Researcher: The target is a bacterial carrier domain-containing protein, with this sequence: MSLNKKAIEAAIKARIVEIAAETGDDASELGVDEIIPATGLIDSTGLLELIAWYEKTYQIPLAQEEINIDNLGSLARMAEFVLRKKGLL

The starting minibinder is: SADIQLVYKIIKRHRKKFVRKIREETPGFSKREKREFIAEERKKLVADIVEELEENGLPPYIPLFLN

The predicted pose of the binder on its target:
């Protein structure tokens, strides 16, 4: 099944919207280049739940050192990282 | 790795209980009351997660975006 950057960004955003809503936050206006932990929309435990979902959803095993702002800090970066890990960039 | 998968599982289980408790115990709360309840419950959530990670020989998990 073919993956593209915009579809991945949308799926990740939908998951963030769900996690944020669990604690009363509204992530529906999250921009693709915004640094997610800097927004305050989800906390560190919610961010870890997002990462767990992301790793399983895209079947990309993550080493702990790969989990950082440069690789995963925004919707755009997370989508790009998936494509790179799968050899599609 | 197997270790990070166990970390994910522990966090997911505790967050599930935390979210359920918020949903069940805050109907009718004002915005301020709900925020205060969540803040107190978050302290318990973090403490419970850290305790279980230590029980399993896992390092206390550092926030993901320190780099």

Modeller: Every structure here, and every gain, loss or lack of change, is computed rather than measured.

Researcher: What happens when the binder takes Phe18 to Trp?

Modeller: That replacement is predicted to be deleterious, so the starting design remains the incumbent. Phe18, on the binder's first helix, rests against target Thr23. The larger indole may fit poorly there, but the candidate cannot be placed reliably on the target, so that is conjecture.

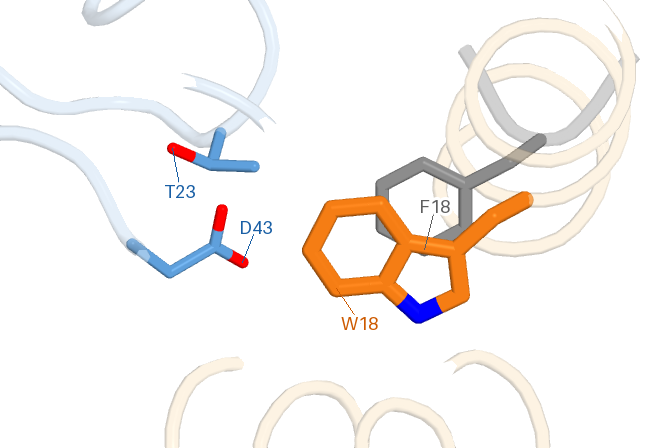
Phe18 to Trp near target Thr23 and Asp43, with the old side chain gray, the new one orange and target residues blue. In every panel, a dashed line is a polar contact in that particular model; a bond that most other predictions lack is treated as absent in the text.

Researcher: And Lys12 to Ile, on the same helix?

Modeller: It is predicted to be strongly beneficial, and this candidate becomes the incumbent. Lysine only grazes target Glu49, while isoleucine grazes both Glu49 and Ala52. A compact hydrophobic side chain may suit this spot, though such light contacts hardly explain the size of the gain.

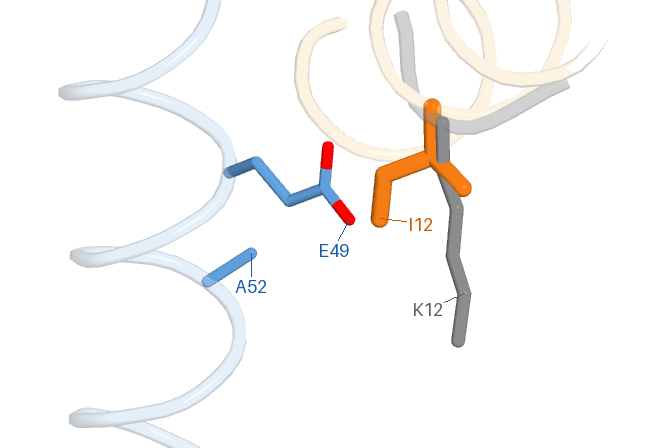
Lys12 to Ile, beside target Glu49 and Ala52.

Researcher: What about Glu54 to Lys, on the binder's second helix?

Modeller: The charge reversal is predicted to be deleterious, and Glu54 stays. Neither side chain keeps in contact with the target, so the effect is presumably indirect. Elsewhere, binder Gln5 loses its hydrogen bond to target Glu55, binder Tyr8 stops packing against that glutamate, and binder Arg15 loses its salt bridge to target Asp43.

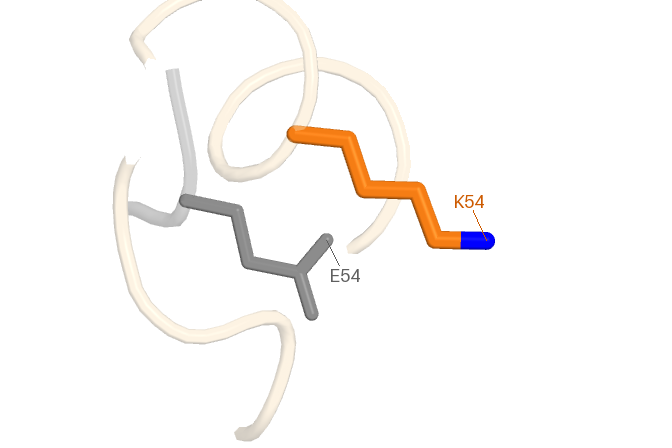
Glu54 to Lys, with no target residue near enough to show.

Researcher: How does Leu45 to Gly fare, also on the second helix?

Modeller: The predicted effect is strongly deleterious, so the incumbent stands. The binder's leucine lies against target Thr45, and glycine has no side chain to maintain that contact. Glycine also tends to destabilize helices, which may add to the cost.

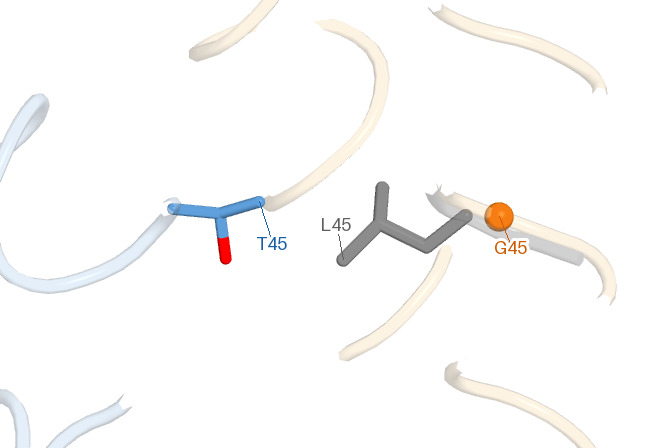
Binder Leu45 to Gly, next to target Thr45.

Researcher: Back on the first helix, what does Ile11 to Val do?

Modeller: Valine is predicted to be beneficial and joins Ile12 in the incumbent. Isoleucine touches target Leu48, whereas valine meets both Leu48 and Thr45. Binder Tyr8 also gains contact with Leu48. The smaller branched side chain may let this helix settle more snugly against the target.

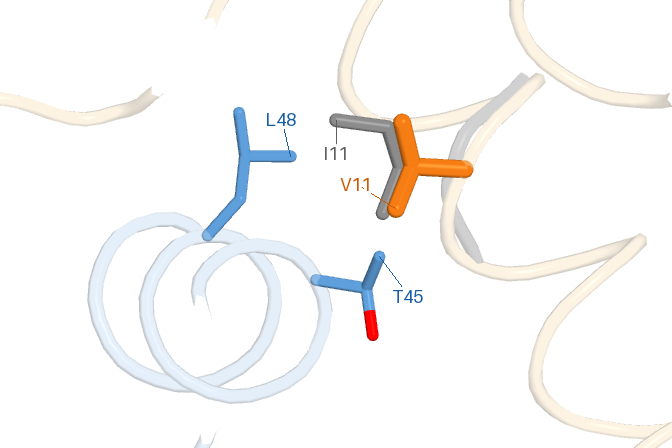
Ile11 to Val, with target Thr45 and Leu48.

Researcher: And Arg42 to His, on the second helix?

Modeller: This is predicted to be deleterious and is not kept. Arginine forms a salt bridge with target Asp43. Histidine still touches the aspartate and hydrogen-bonds to it, but it is mostly uncharged at neutral pH, so the lost charge pairing is the likely cost.

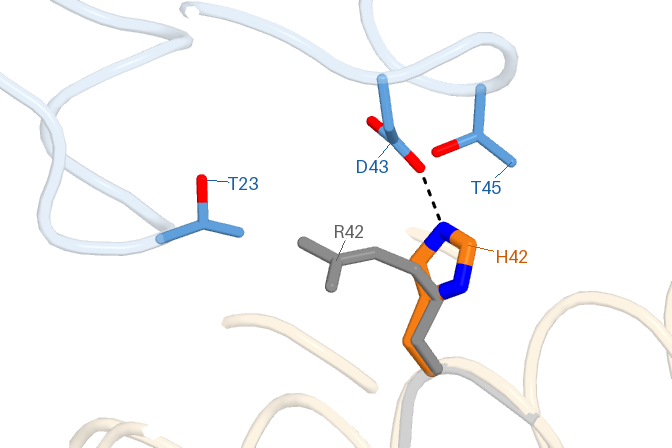
Arg42 to His, near target Thr23, Asp43 and Thr45.

Researcher: What comes of Phe65 to Tyr, on the binder's third helix?

Modeller: It is predicted to be neutral, so the incumbent keeps Phe65. In this comparison phenylalanine only brushes target Ile67, while tyrosine nestles among target Pro37, Leu47, Asn68, Ile69 and Leu72. Binder Tyr61 also gains contact with target Leu48. Broader contact evidently need not mean better predicted binding.

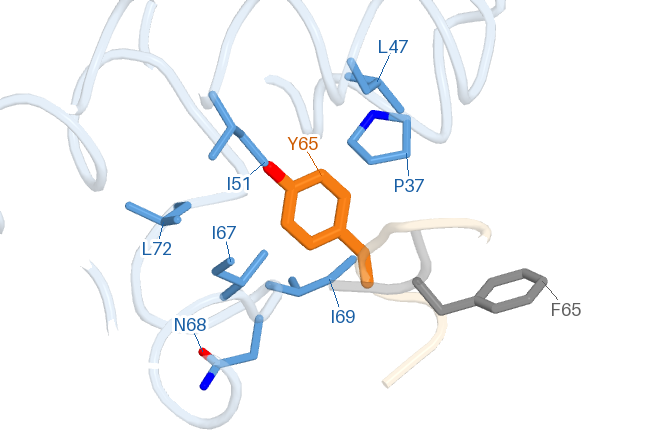
Phe65 to Tyr, among target Pro37, Leu47, Ile51, Ile67, Asn68, Ile69 and Leu72.

Researcher: What about Ile12 to Arg?

Modeller: Arginine is predicted to be deleterious, and Ile12 remains. Both pack against target Glu49, and the arginine adds a backbone hydrogen bond to it, but binder Arg15 loses its salt bridge to that glutamate. With lysine also ranking below isoleucine, a long cation here may interfere with Arg15.

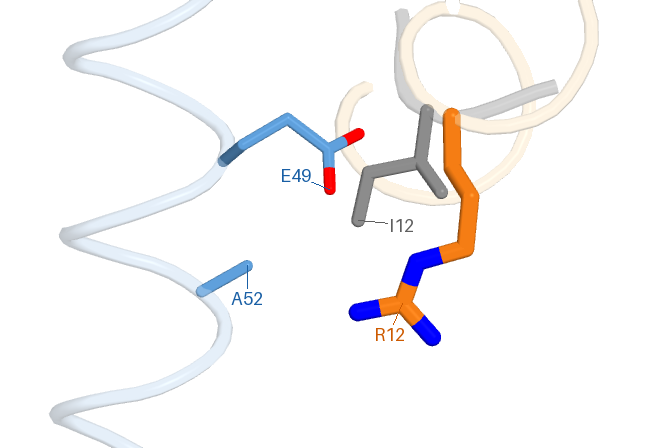
Ile12 to Arg, beside target Glu49 and Ala52.

Researcher: And Pro60 to Ser, on the third helix?

Modeller: That is predicted to be beneficial, making this candidate the incumbent. Proline has no lasting contact with the target, whereas serine makes a backbone hydrogen bond to target Gln64. Binder Phe65 also picks up target Thr45. Removing the proline ring frees a backbone amide and relaxes the local geometry, either of which could permit the new bond.

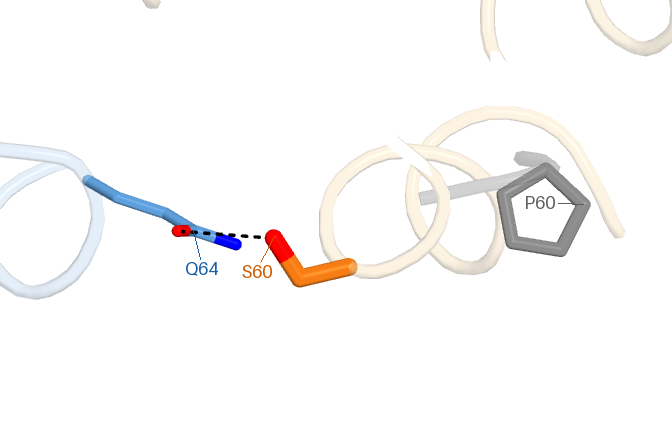
Pro60 to Ser near target Gln64, with the old binder overlaid on the new pose.

Researcher: What does Arg15 to Glu do on the first helix?

Modeller: It is predicted to be strongly deleterious, so Arg15 stays. The arginine forms salt bridges with target Glu22 and Glu49, hydrogen-bonds to target Thr45 and lies against Thr45, Gly46 and Glu49. With glutamate, no dependable bound arrangement emerges. Those acidic neighbours probably repel another negative charge.

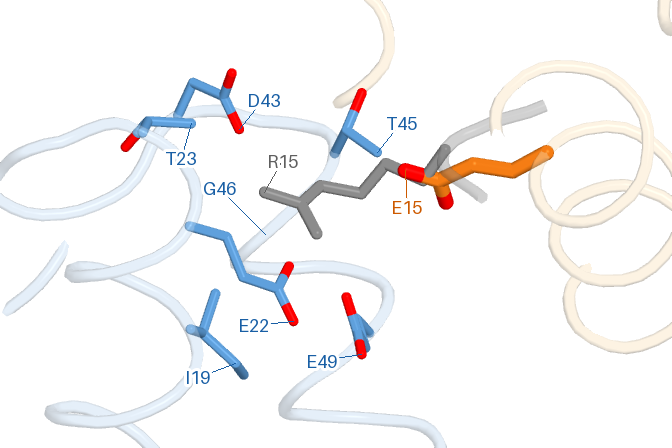
Arg15 to Glu, amid target Ile19, Glu22, Thr23, Asp43, Thr45, Gly46 and Glu49.

Researcher: How about Ile38 to Met, on the second helix?

Modeller: A strongly deleterious effect is predicted, and the incumbent is unchanged. Both side chains contact target Thr23, but with methionine, binder Phe18 no longer does. Binder Arg15 also loses its hydrogen bond to target Thr45 and its packing against Glu49, while gaining a hydrogen bond to the backbone of target Ile19. The longer side chain may unsettle its neighbours.

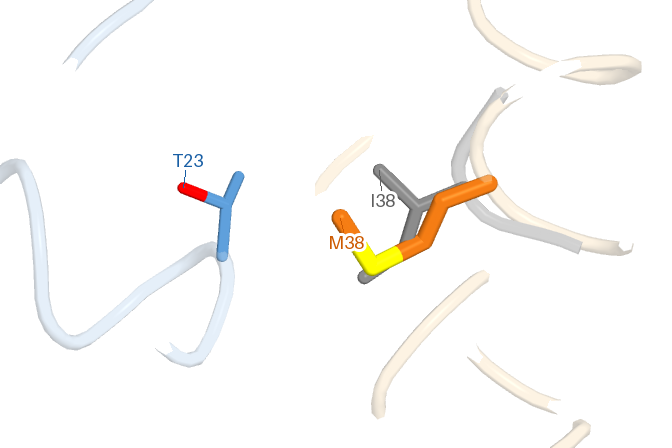
Ile38 to Met, next to target Thr23.

Researcher: What happens with Arg42 to His now that the incumbent carries Ser60?

Modeller: Here it is predicted to be strongly deleterious, and Arg42 is retained. In this incumbent, arginine packs against target Asp43, forms a salt bridge with it and hydrogen-bonds to target Ser44. Histidine offers only packing and a hydrogen bond to Asp43. Losing Ser44 as well may explain the larger penalty.

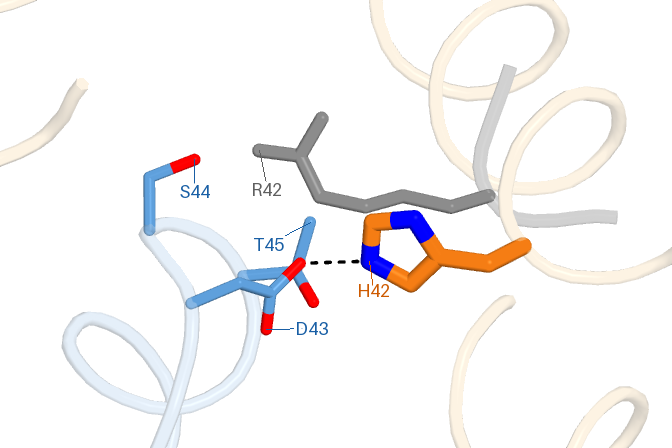
Arg42 to His, with target Asp43, Ser44 and Thr45.

Researcher: And binder Ile22 to Arg, on the first helix?

Modeller: The replacement is predicted to be strongly deleterious and is dropped. Isoleucine only skims target Glu22 and Thr23, and arginine hydrogen-bonds to the Glu22 backbone. However, binder Tyr8 loses target Leu48, and binder Leu45 and Phe65 both lose target Thr45, with Phe65 finding other partners. The new bond may come at the price of a shifted interface.

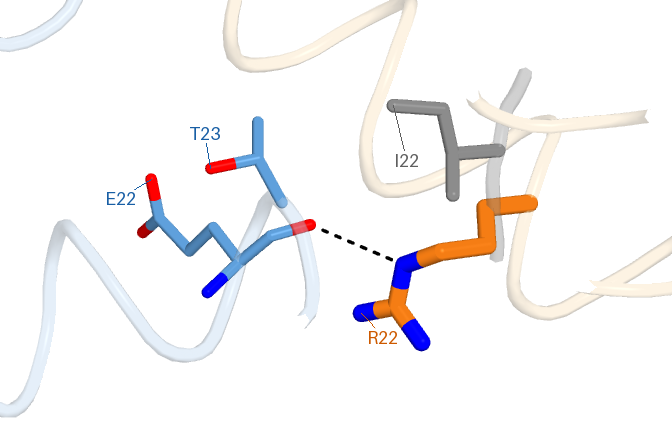
Binder Ile22 to Arg, near target Glu22 and Thr23.

Researcher: What about binder Ile49 to Met, on the second helix?

Modeller: Methionine is predicted to be deleterious, so Ile49 stays. Either residue sits against target Thr45, although binder Phe65 loses its contact with that threonine in this candidate. The contacts offer no clear explanation.

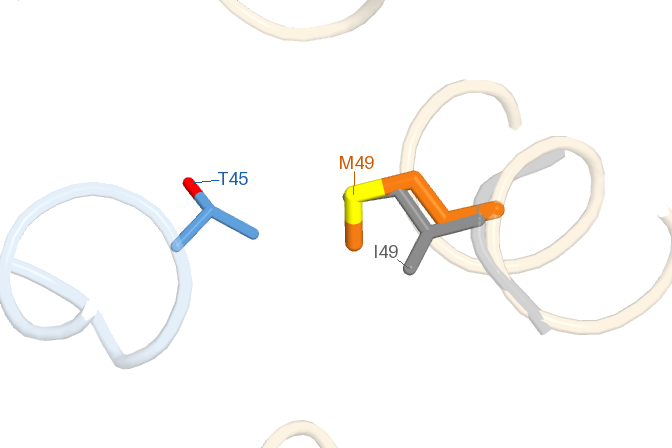
Ile49 to Met, beside target Thr45.

Researcher: How does Arg42 to Ile compare with the incumbent?

Modeller: It is predicted to be strongly deleterious and is not carried forward. Isoleucine makes only glancing contact with target Thr23 and Asp43, giving up the salt bridge to Asp43 and the hydrogen bond to Ser44. Together with the histidine candidates, this suggests that the position needs both reach and positive charge.

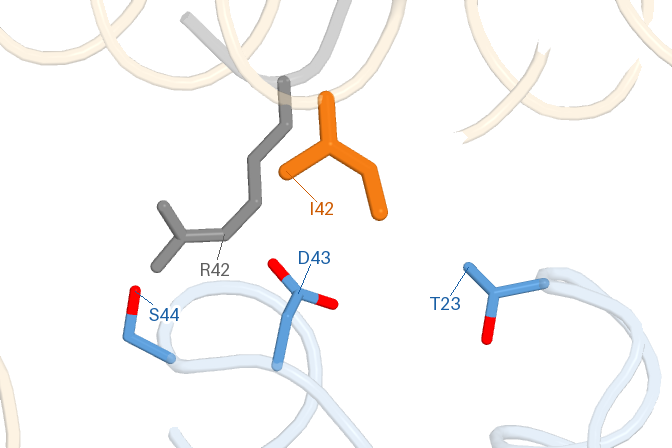
Arg42 to Ile, near target Thr23, Asp43 and Ser44.

Researcher: And Phe65 to Val?

Modeller: This one is predicted to be beneficial and enters the incumbent. Phenylalanine here lies against target Ser44, Thr45 and Leu48, while valine instead makes a backbone hydrogen bond to Ser44. Binder Leu64 gains contact with target Leu48 as binder Tyr8 loses it. Given the neutral tyrosine result, an aromatic ring seems to offer little here, and a smaller residue may let the backbone approach.

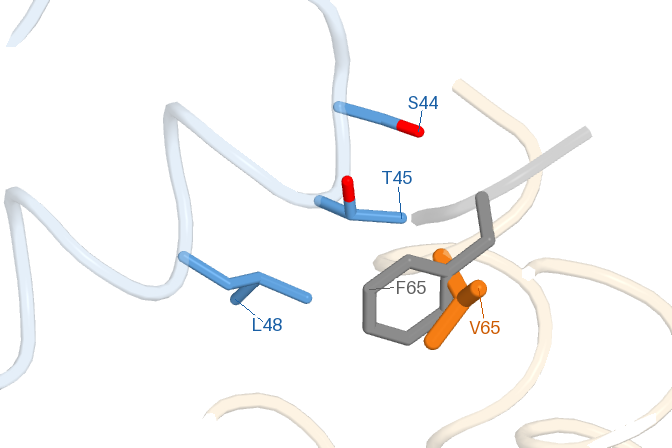
Phe65 to Val, with target Ser44, Thr45 and Leu48.

Researcher: Which candidate ranks best overall?

Modeller: The one combining Lys12 to Ile, Ile11 to Val, Pro60 to Ser and Phe65 to Val. Together these are predicted to be strongly beneficial relative to the start, and the interface is modelled with confidence. Its sequence is: SADIQLVYKIVIRHRKKFVRKIREETPGFSKREKREFIAEERKKLVADIVEELEENGLPSYIPLVLN

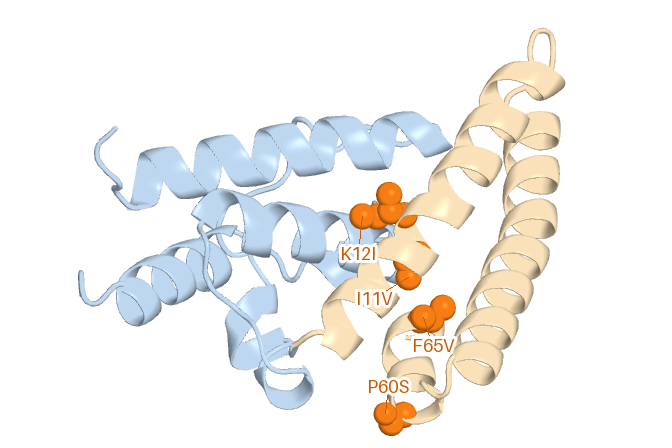
The final complex, with the target pale blue, the binder pale orange and side chains that differ from the start as orange spheres.

Researcher: What does this target want from a binder?

Modeller: The predictions favor long, positive side chains facing its acidic patch: binder Arg15 pairs with target Glu22, Asp43 and Glu49, and binder Arg42 with Asp43. Around them, they favor closely fitted hydrophobic residues, with binder Phe18 and Ile38 against target Thr23, binder Leu45 and Ile49 against target Thr45, and binder Ile12 beside target Glu49. Binder Gln5 and Tyr8 add hydrogen bonds to target Glu55, though neither position is varied here.

They also favor modest size at binder Val11, which meets target Thr45 and Leu48, and at Ser60 and Val65, which make backbone hydrogen bonds to target Gln64 and Ser44 respectively.

On the binder, they disfavor reversing the charge at 15 or 54, shorter uncharged residues at 42, arginine at 12 or 22, glycine at 45, tryptophan at 18 and methionine at 38 or 49. Although the site is acidic, positive charge appears to help only where it pairs well and leaves the surrounding contacts intact.